# Changing an antibody Fv against a Pop8-like protein

The target is the Ribonucleases P/MRP subunit Pop8-like domain-containing protein from Entelegynae.

Target sequence: MSEVYYTDNYYMDIRLDFGEQYGQTEIPMDVKKFKYAVFLALKTLHGDMGCSIPVDIFKYREKDRRAIIRIPSKQVTKVWSALTLFSLYDDLECTFKVYKATPVLSCLNLNSTMYNHKEQDKCMEE

Starting Fv, with VH and VL each numbered sequentially: VH: QVQLVQSGAEVKKPGASVKVSCKASGYTFTNYNIHWVRQAPGQGLEWMGYIKTKSGETKYNEKFKGKATMTSDTSASTAYMELSSLRSDDTAVYYCARLPNYPYSSRAYWGQGTTVTVSS VL: DIVMTQSPSTLSASVGDRVTITCKASQSIDKYLAWYQQKPGKAPKLLISDAKYLRSGVPSRFSGSGSGTEFTLTISSLQPDDFATYFCQQYEDELYTFGQGTKLEIK

Modelled complex:
Amino acid sequence: MSEVYYTDNYYMDIRLDFGEQYGQTEIPMDVKKFKYAVFLALKTLHGDMGCSIPVDIFKYREKDRRAIIRIPSKQVTKVWSALTLFSLYDDLECTFKVYKATPVLSCLNLNSTMYNHKEQDKCMEE
Amino acid sequence: QVQLVQSGAEVKKPGASVKVSCKASGYTFTNYNIHWVRQAPGQGLEWMGYIKTKSGETKYNEKFKGKATMTSDTSASTAYMELSSLRSDDTAVYYCARLPNYPYSSRAYWGQGTTVTVSS
Amino acid sequence: DIVMTQSPSTLSASVGDRVTITCKASQSIDKYLAWYQQKPGKAPKLLISDAKYLRSGVPSRFSGSGSGTEFTLTISSLQPDDFATYFCQQYEDELYTFGQGTKLEIK
Repeated sequence: MSEVYYTDNYYMDIRLDFGEQYGQTEIPMDVKKFKYAVFLALKTLHGDMGCSIPVDIFKYREKDRRAIIRIPSKQVTKVWSALTLFSLYDDLECTFKVYKATPVLSCLNLNSTMYNHKEQDKCMEE
Repeated sequence: QVQLVQSGAEVKKPGASVKVSCKASGYTFTNYNIHWVRQAPGQGLEWMGYIKTKSGETKYNEKFKGKATMTSDTSASTAYMELSSLRSDDTAVYYCARLPNYPYSSRAYWGQGTTVTVSS
Repeated sequence: DIVMTQSPSTLSASVGDRVTITCKASQSIDKYLAWYQQKPGKAPKLLISDAKYLRSGVPSRFSGSGSGTEFTLTISSLQPDDFATYFCQQYEDELYTFGQGTKLEIK
């Protein structure tokens, strides 16, 4: 029974796109790089408070940098705004696209890679 | 356009010190570490250490502890490396650089190099 | 410290040749290896990051492969601009290390 998911967590379906000017250049982003991009978005808009927001990567597809992320329900607005405003990763112009945000998760078909929360516990500096 | 521009060549006598500057532009200085790399004449590249530009925290190659001191000035977007008690075998080109740092960055940018010549 | 050993130290080749440079790590560095090209009097230029990912503006004749402890840089058809010194560099550990370099000379 998934009773608790409505009150504790939110799930967001997101994708990271890079500018069309890079279309001929390979931009490899495994799940660790993708999670860092999410943290950088949070740090950029919200500073140290943004670094403390826990983010789990539930599913990640490297081919198109598409993910389902899990965040605390009370932080949805902060996370959504940070992703929407984020425009620069590793000196590359970029945009997050948010397709859906929902408190309900269909867990049965997900193969997610859970990222170590170590970077979340300290503000990510290079 | 990320750029790292270093101070000019230096000629020093043994026992002196030298401070090399590295001015960054085209990116947010405090988001990335600055590394220093030595290349003696006709030799390969030797990593000296880095400074975390936001915090000032440093990590040194053991060979250069006590010889090199790395600092930064965030208001000027500039990193510095000071060499003390110079000897003739400190003659080299010294580079500042941003280097790849997984998973944070896969890019590298190098300063033009600063030649330090130590001779009597 | 992770020791990076390049071979060969010097390589003589002609325009049009296919060449391979090898870099071995003293312990696993997973994929965290970069390849640089350096011409005399110039700073190094990053060619490849994460063992195999070609950087923007680098000709497609350059390729990288390997993981763990053994890595290769391949130039499929040498051009005059490719005669330079090549370095590998690991960034798996906080103590970064470079290979000793491979000088690629015209035969």

All structures and binding outcomes here are computed predictions rather than measurements.

## VH Y to N at position 102, VH R to Y at 107, VL K to H at 31

Problem: With these changes, would you expect a stronger or weaker binder?

Solution: Much weaker, by prediction. Originally, VH Y102 hydrogen-bonds to target D30, VL K31 forms a salt bridge with it, and VH R107 lies against target D90 and D91. The mutant cannot be placed reliably, but removing two positive charges beside acidic loops plausibly hurts. The starting design remains the incumbent, the best so far.

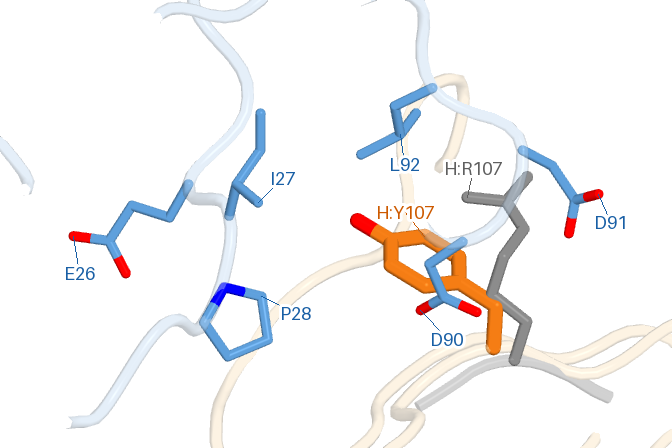
VH R (gray) to Y (orange) at position 107, with target residues in blue, including D90, D91 and L92. The close-ups each come from a single predicted structure, whose polar contacts are dashed; the description keeps to bonds found in a majority of the models.

## VH Y to F at position 109

Problem: True or false: this change has little effect on predicted binding.

Solution: True. Without its hydroxyl, this CDR-H3 residue loses a hydrogen bond to target D91 and only grazes it. VH Y32 and N33 also lose contacts with target E126. These interactions seem dispensable, but nothing is gained, so the incumbent stays.

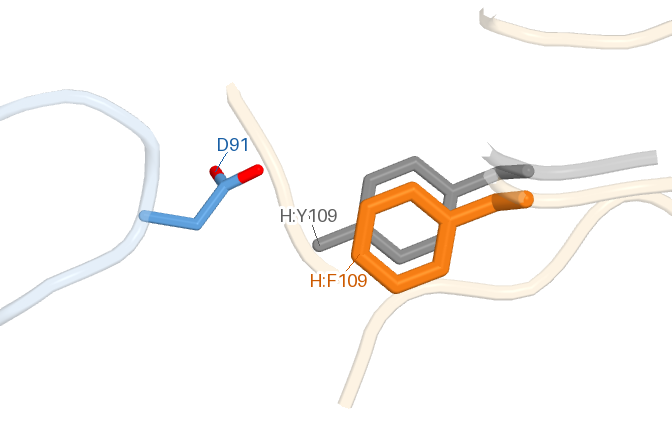
VH Y to F at position 109, with target D91.

## VH Y to F at position 102

Problem: Does this mutant gain or lose predicted affinity?

Solution: It loses predicted affinity. VH Y102, in CDR-H3, rests against target D30, K32 and K33. Phenylalanine keeps the ring but cannot hydrogen-bond to D30, so the hydroxyl probably matters here, although the mutant's pose is uncertain.

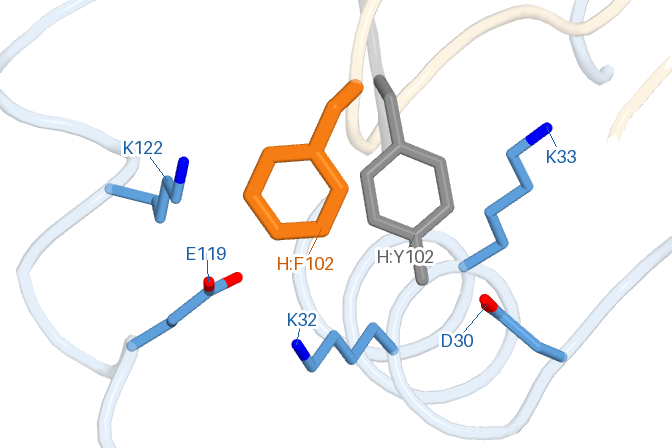
VH Y to F at position 102, with target D30, K32 and K33.

## VH K to N at position 52, VH Y to R at 104, VL D to W at 50

Problem: In which direction, if any, does modelled binding move?

Solution: Sharply downward. In the incumbent, VH K52 skims target E125 and E126, VH Y104 contacts target Y36, M124 and E126, and VL D50 pairs with target K33. Losing the aromatic packing or the salt bridge could be costly, but no dependable pose emerges and neither loss is isolated.

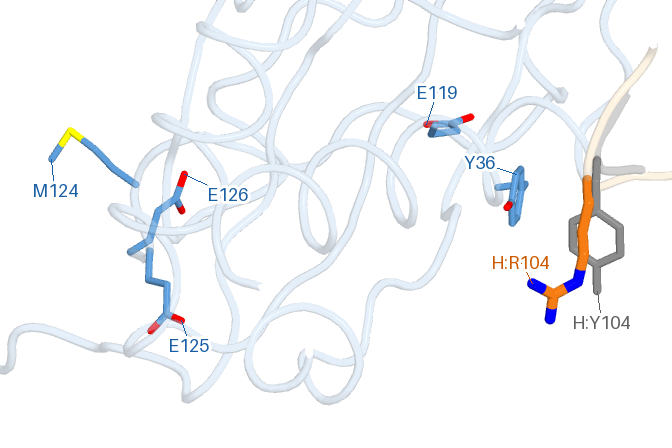
VH Y to R at position 104, with target Y36, M124 and E126.

## VH S to N at position 105

Problem: Would you expect asparagine here to make a stronger or weaker binder?

Solution: Much weaker, the prediction says. VH S105, in CDR-H3, hydrogen-bonds to target D90. Asparagine can also donate hydrogen bonds, so its extra bulk may be the trouble, though its contacts are unresolved.

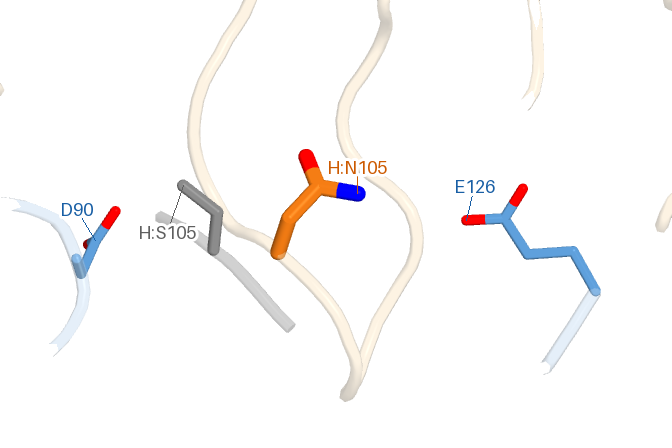
VH S to N at position 105, with target D90 and E126.

## VH Y to D at position 32

Problem: True or false: aspartate here hardly alters predicted binding.

Solution: False; predicted binding deteriorates. VH Y32, in CDR-H1, leans on target E126. The mutant has no trustworthy pose, but replacing a ring with a negative charge near a glutamate may trade packing for repulsion.

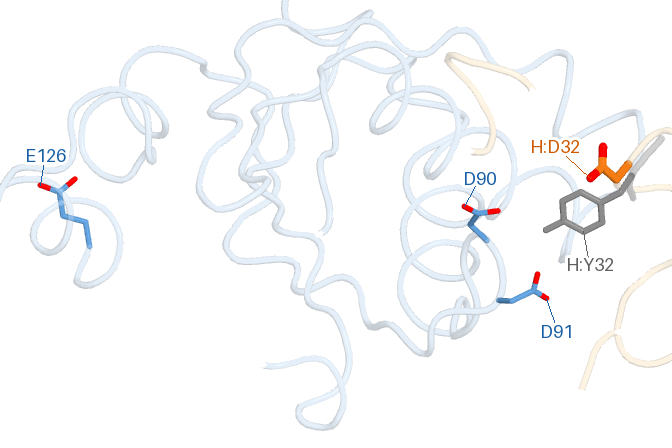
VH Y to D at position 32, with target D90, D91 and E126.

## VH S to K at position 105

Problem: Does the lysine mutant gain or lose predicted affinity?

Solution: It loses a great deal. A long, charged chain replaces the hydroxyl that bonds to target D90. No reliable pose shows where it goes, but an opposite charge apparently cannot make up for serine's compact fit.

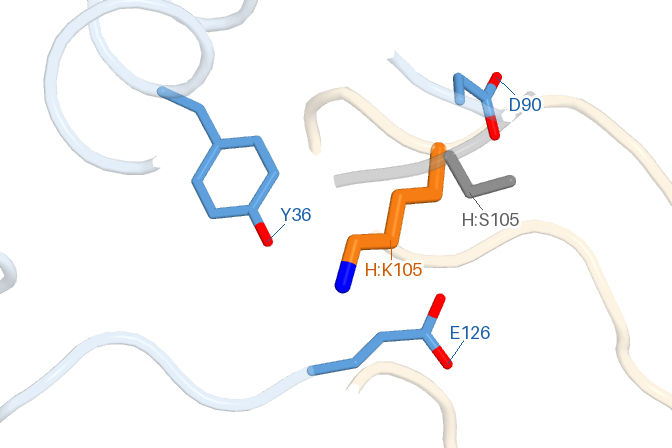
VH S to K at position 105, overlaid on the incumbent's pose, with target Y36, D90 and E126.

## VH K to R at position 52, VH S to M at 105, VL Y to F at 32

Problem: Which way, if any, do these changes shift computed binding?

Solution: Far downward. Beforehand, VH K52 hardly reaches the target and VL Y32 makes no steady contact. Methionine cannot reproduce the hydrogen bond from VH S105 to target D90, making it a suspect, though the changes come together and the new pose is unclear.

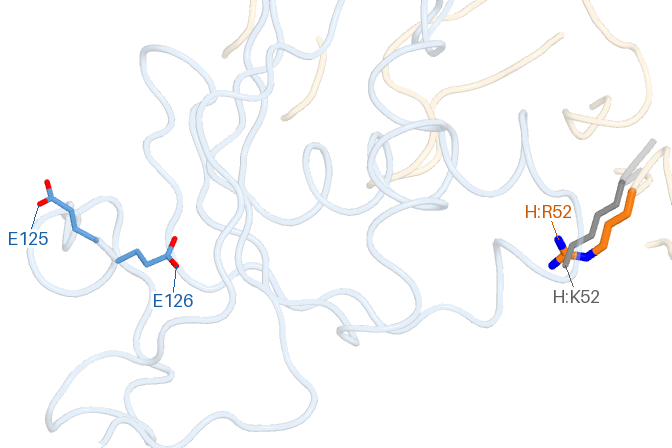
VH K to R at position 52, with target E125 and E126.

## VH K to R at position 54

Problem: Would you predict a stronger or weaker binder with arginine here?

Solution: Weaker, as modelled. VH K54, in CDR-H2, sits near another positive charge, target K43. Arginine keeps that mismatch on a larger group, which may explain the loss, although its placement is uncertain.

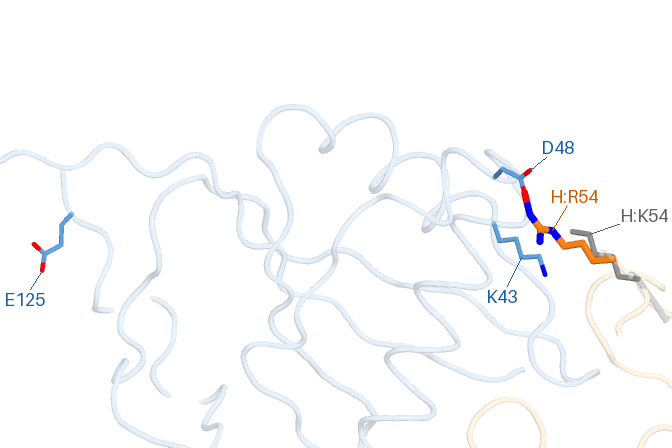
VH K to R at position 54, with target K43, D48 and E125.

## VH S to H at position 105

Problem: True or false: histidine here leaves predicted binding about the same.

Solution: False; predicted binding falls, though less than with asparagine or lysine. The ring may be too bulky to mimic serine's bond to target D90. Without a settled pose, the milder penalty goes unexplained.

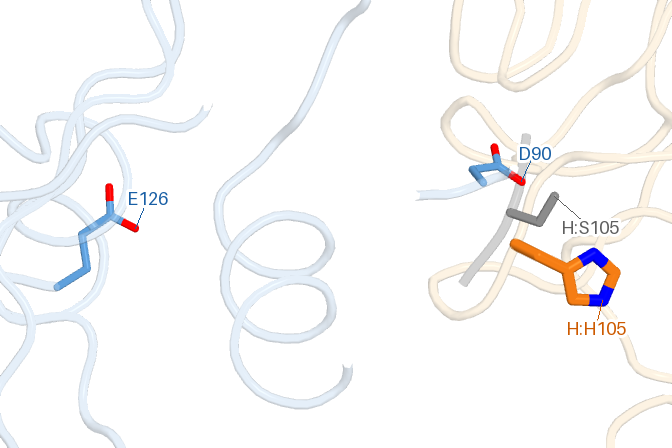
VH S to H at position 105, with target D90 and E126.

## VH K to E at position 54

Problem: Does the glutamate mutant gain or lose predicted affinity?

Solution: It gains predicted affinity and becomes the incumbent. Where lysine faces a like charge, VH E54 forms a salt bridge with K43 on a target helix. Turning repulsion into attraction probably outweighs the contacts that VH Y32 and N33 lose with target E126.

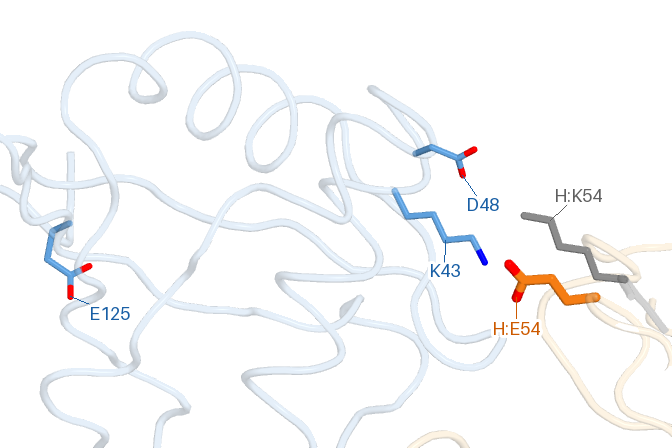
VH K to E at position 54, with target K43, D48 and E125.

## VH E to R at position 54, VH P to T at 103, VL Y to F at 53

Problem: Relative to the incumbent, where does modelled binding go?

Solution: Steeply downward. In the incumbent, VH E54 pairs with target K43, VH P103 touches target K32 and K33, and VL Y53 lies against target E26 and P28. Restoring a positive charge near K43 likely hurts, but the pose is unreliable and the other changes may contribute.

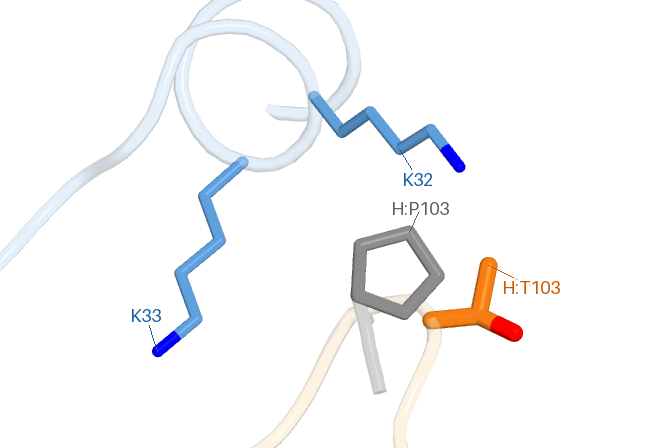
VH P to T at position 103, overlaid on the incumbent's pose, with target K32 and K33.

## VH T to I at position 28, N to R at 31, Y to H at 32

Problem: With these CDR-H1 changes, would you expect a stronger or weaker binder?

Solution: Much stronger, by prediction, and all three join VH E54 in the incumbent. VH I28 makes a hydrophobic contact with target L88, where threonine has no steady partner. VH R31 gives up asparagine's hydrogen bond to target K43, instead lying along target L40 and hydrogen-bonding to T44 and the L88 backbone. VH H32, like the tyrosine, makes only glancing contact.

Elsewhere, VH R98 gains a salt bridge with target D90, and VH P103 and Y104 settle against target Y36 and L40 respectively, while VH Y109 lets go of target D91. Covering the two leucines plausibly helps, though no single change can take the credit.

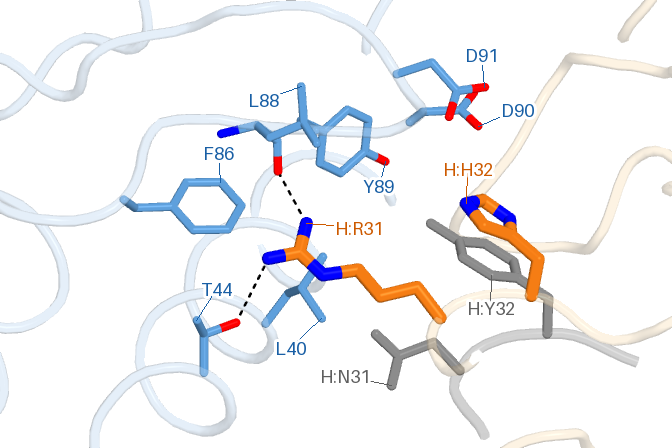
VH N to R at position 31 and Y to H at 32, with target L40, T44, L88 and D90.

## VH Y to F at position 102, VH Y to N at 104, VL K to Q at 31

Problem: True or false: these changes make little difference to computed binding.

Solution: False; computed binding drops sharply. VH Y104 nestles against target Y36, L40, Y89 and D90. Asparagine keeps only the Y36 contact and a backbone hydrogen bond to Y89. VL Q31 reduces the salt bridge with target D30 to a hydrogen bond, while VH F102 still touches target K32. New hydrogen bonds from VH P103 and VL Y32 apparently cannot offset the lost packing and charge pairing.

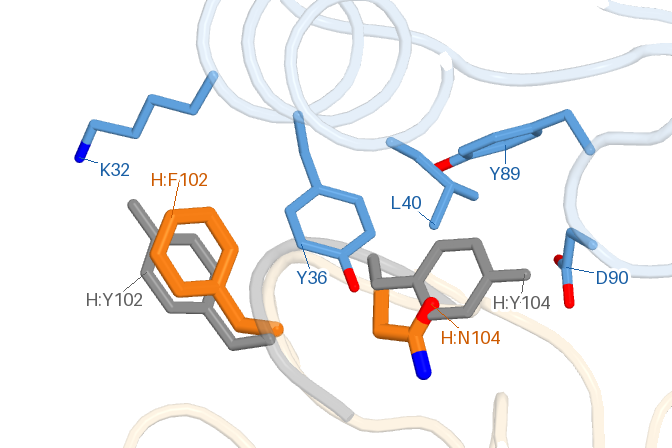
VH Y to N at position 104 and Y to F at 102, with target K32, Y36, L40, Y89 and D90.

## VH P to T at position 103

Problem: With this change alone, does the binder gain or lose predicted affinity?

Solution: It gains predicted affinity, and the incumbent now carries VH T103. Proline presses against target K32 and Y36 and makes a backbone hydrogen bond to K33, whereas threonine merely brushes them, so local contacts do not explain the gain. A more flexible CDR-H3 may settle differently: VH R107 exchanges contact with target L92 for a salt bridge with D91, although VH S106 loses its bond to target K33.

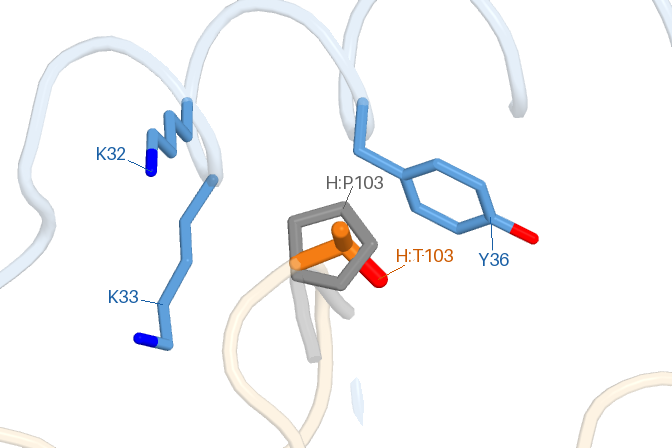
VH P to T at position 103, with target K32, K33 and Y36.

## VH E to D at position 54, VH P to A at 100, VL Y to P at 96

Problem: In which direction, if any, does predicted binding shift?

Solution: Downward. VH D54 keeps the salt bridge with target K43, and the other two positions have no steady target contact before or after. The contacts offer no explanation, though removing one proline and adding another could reshape CDR-H3 and CDR-L3.

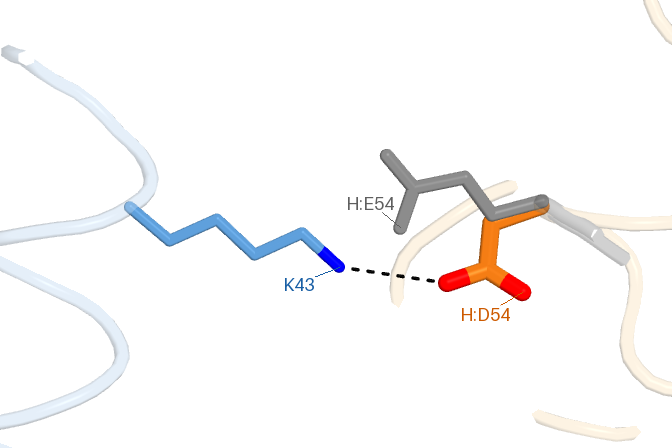
VH E to D at position 54, with target K43.

## VH S to D at position 105

Problem: Would you expect aspartate here to give a stronger or weaker binder?

Solution: Much weaker, as modelled. The hydrogen bond to target D90 gives way to two neighbouring negative charges. VH S106 gains a bond to D90, but VH Y104 loses its hold on target L40 and D90. Repulsion probably adds to the difficulty of fitting anything larger than serine here.

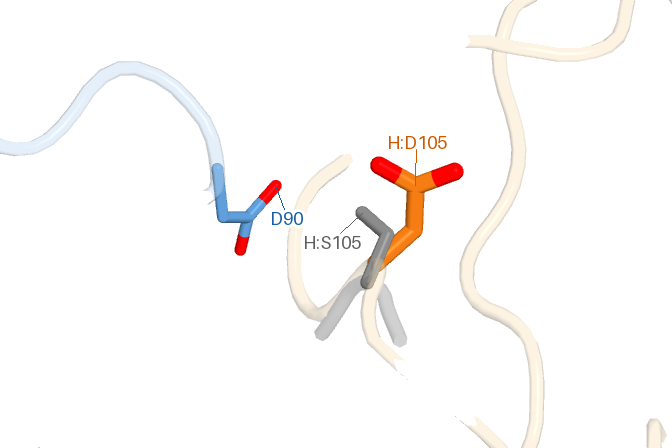
VH S to D at position 105, with target D90.

## What this target wants from a binder

The best design carries VH I28, R31, H32, E54 and T103, and is predicted to bind far better than the start.

Final sequence: VH: QVQLVQSGAEVKKPGASVKVSCKASGYIFTRHNIHWVRQAPGQGLEWMGYIKTESGETKYNEKFKGKATMTSDTSASTAYMELSSLRSDDTAVYYCARLPNYTYSSRAYWGQGTTVTVSS VL: DIVMTQSPSTLSASVGDRVTITCKASQSIDKYLAWYQQKPGKAPKLLISDAKYLRSGVPSRFSGSGSGTEFTLTISSLQPDDFATYFCQQYEDELYTFGQGTKLEIK

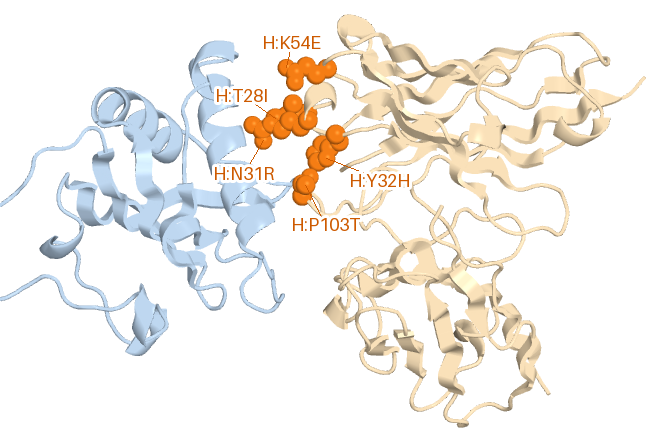
The final complex, with the target pale blue, the binder pale orange and changed side chains as orange spheres.

The predictions favor complementary charges: VH E54 and VL D50 opposite target K43 and K33, VL K31 opposite target D30, and VH R98 and R107 at the target's acidic D90 and D91 loop. They also favor broad packing, with aromatic VH Y104 against target Y36, L40 and Y89, and VL Y53 against target E26 and P28. Hydrophobic VH I28 and long, hydrogen-bonding VH R31, introduced together with H32, cover target L88 and L40.

VH position 105 does best as a small serine bonded to target D90, and VH position 103 prefers threonine to proline in this design. The predictions discourage larger side chains at VH 105, a positive charge at VH 54, and combinations that remove the VH Y104 ring or the VL salt bridges.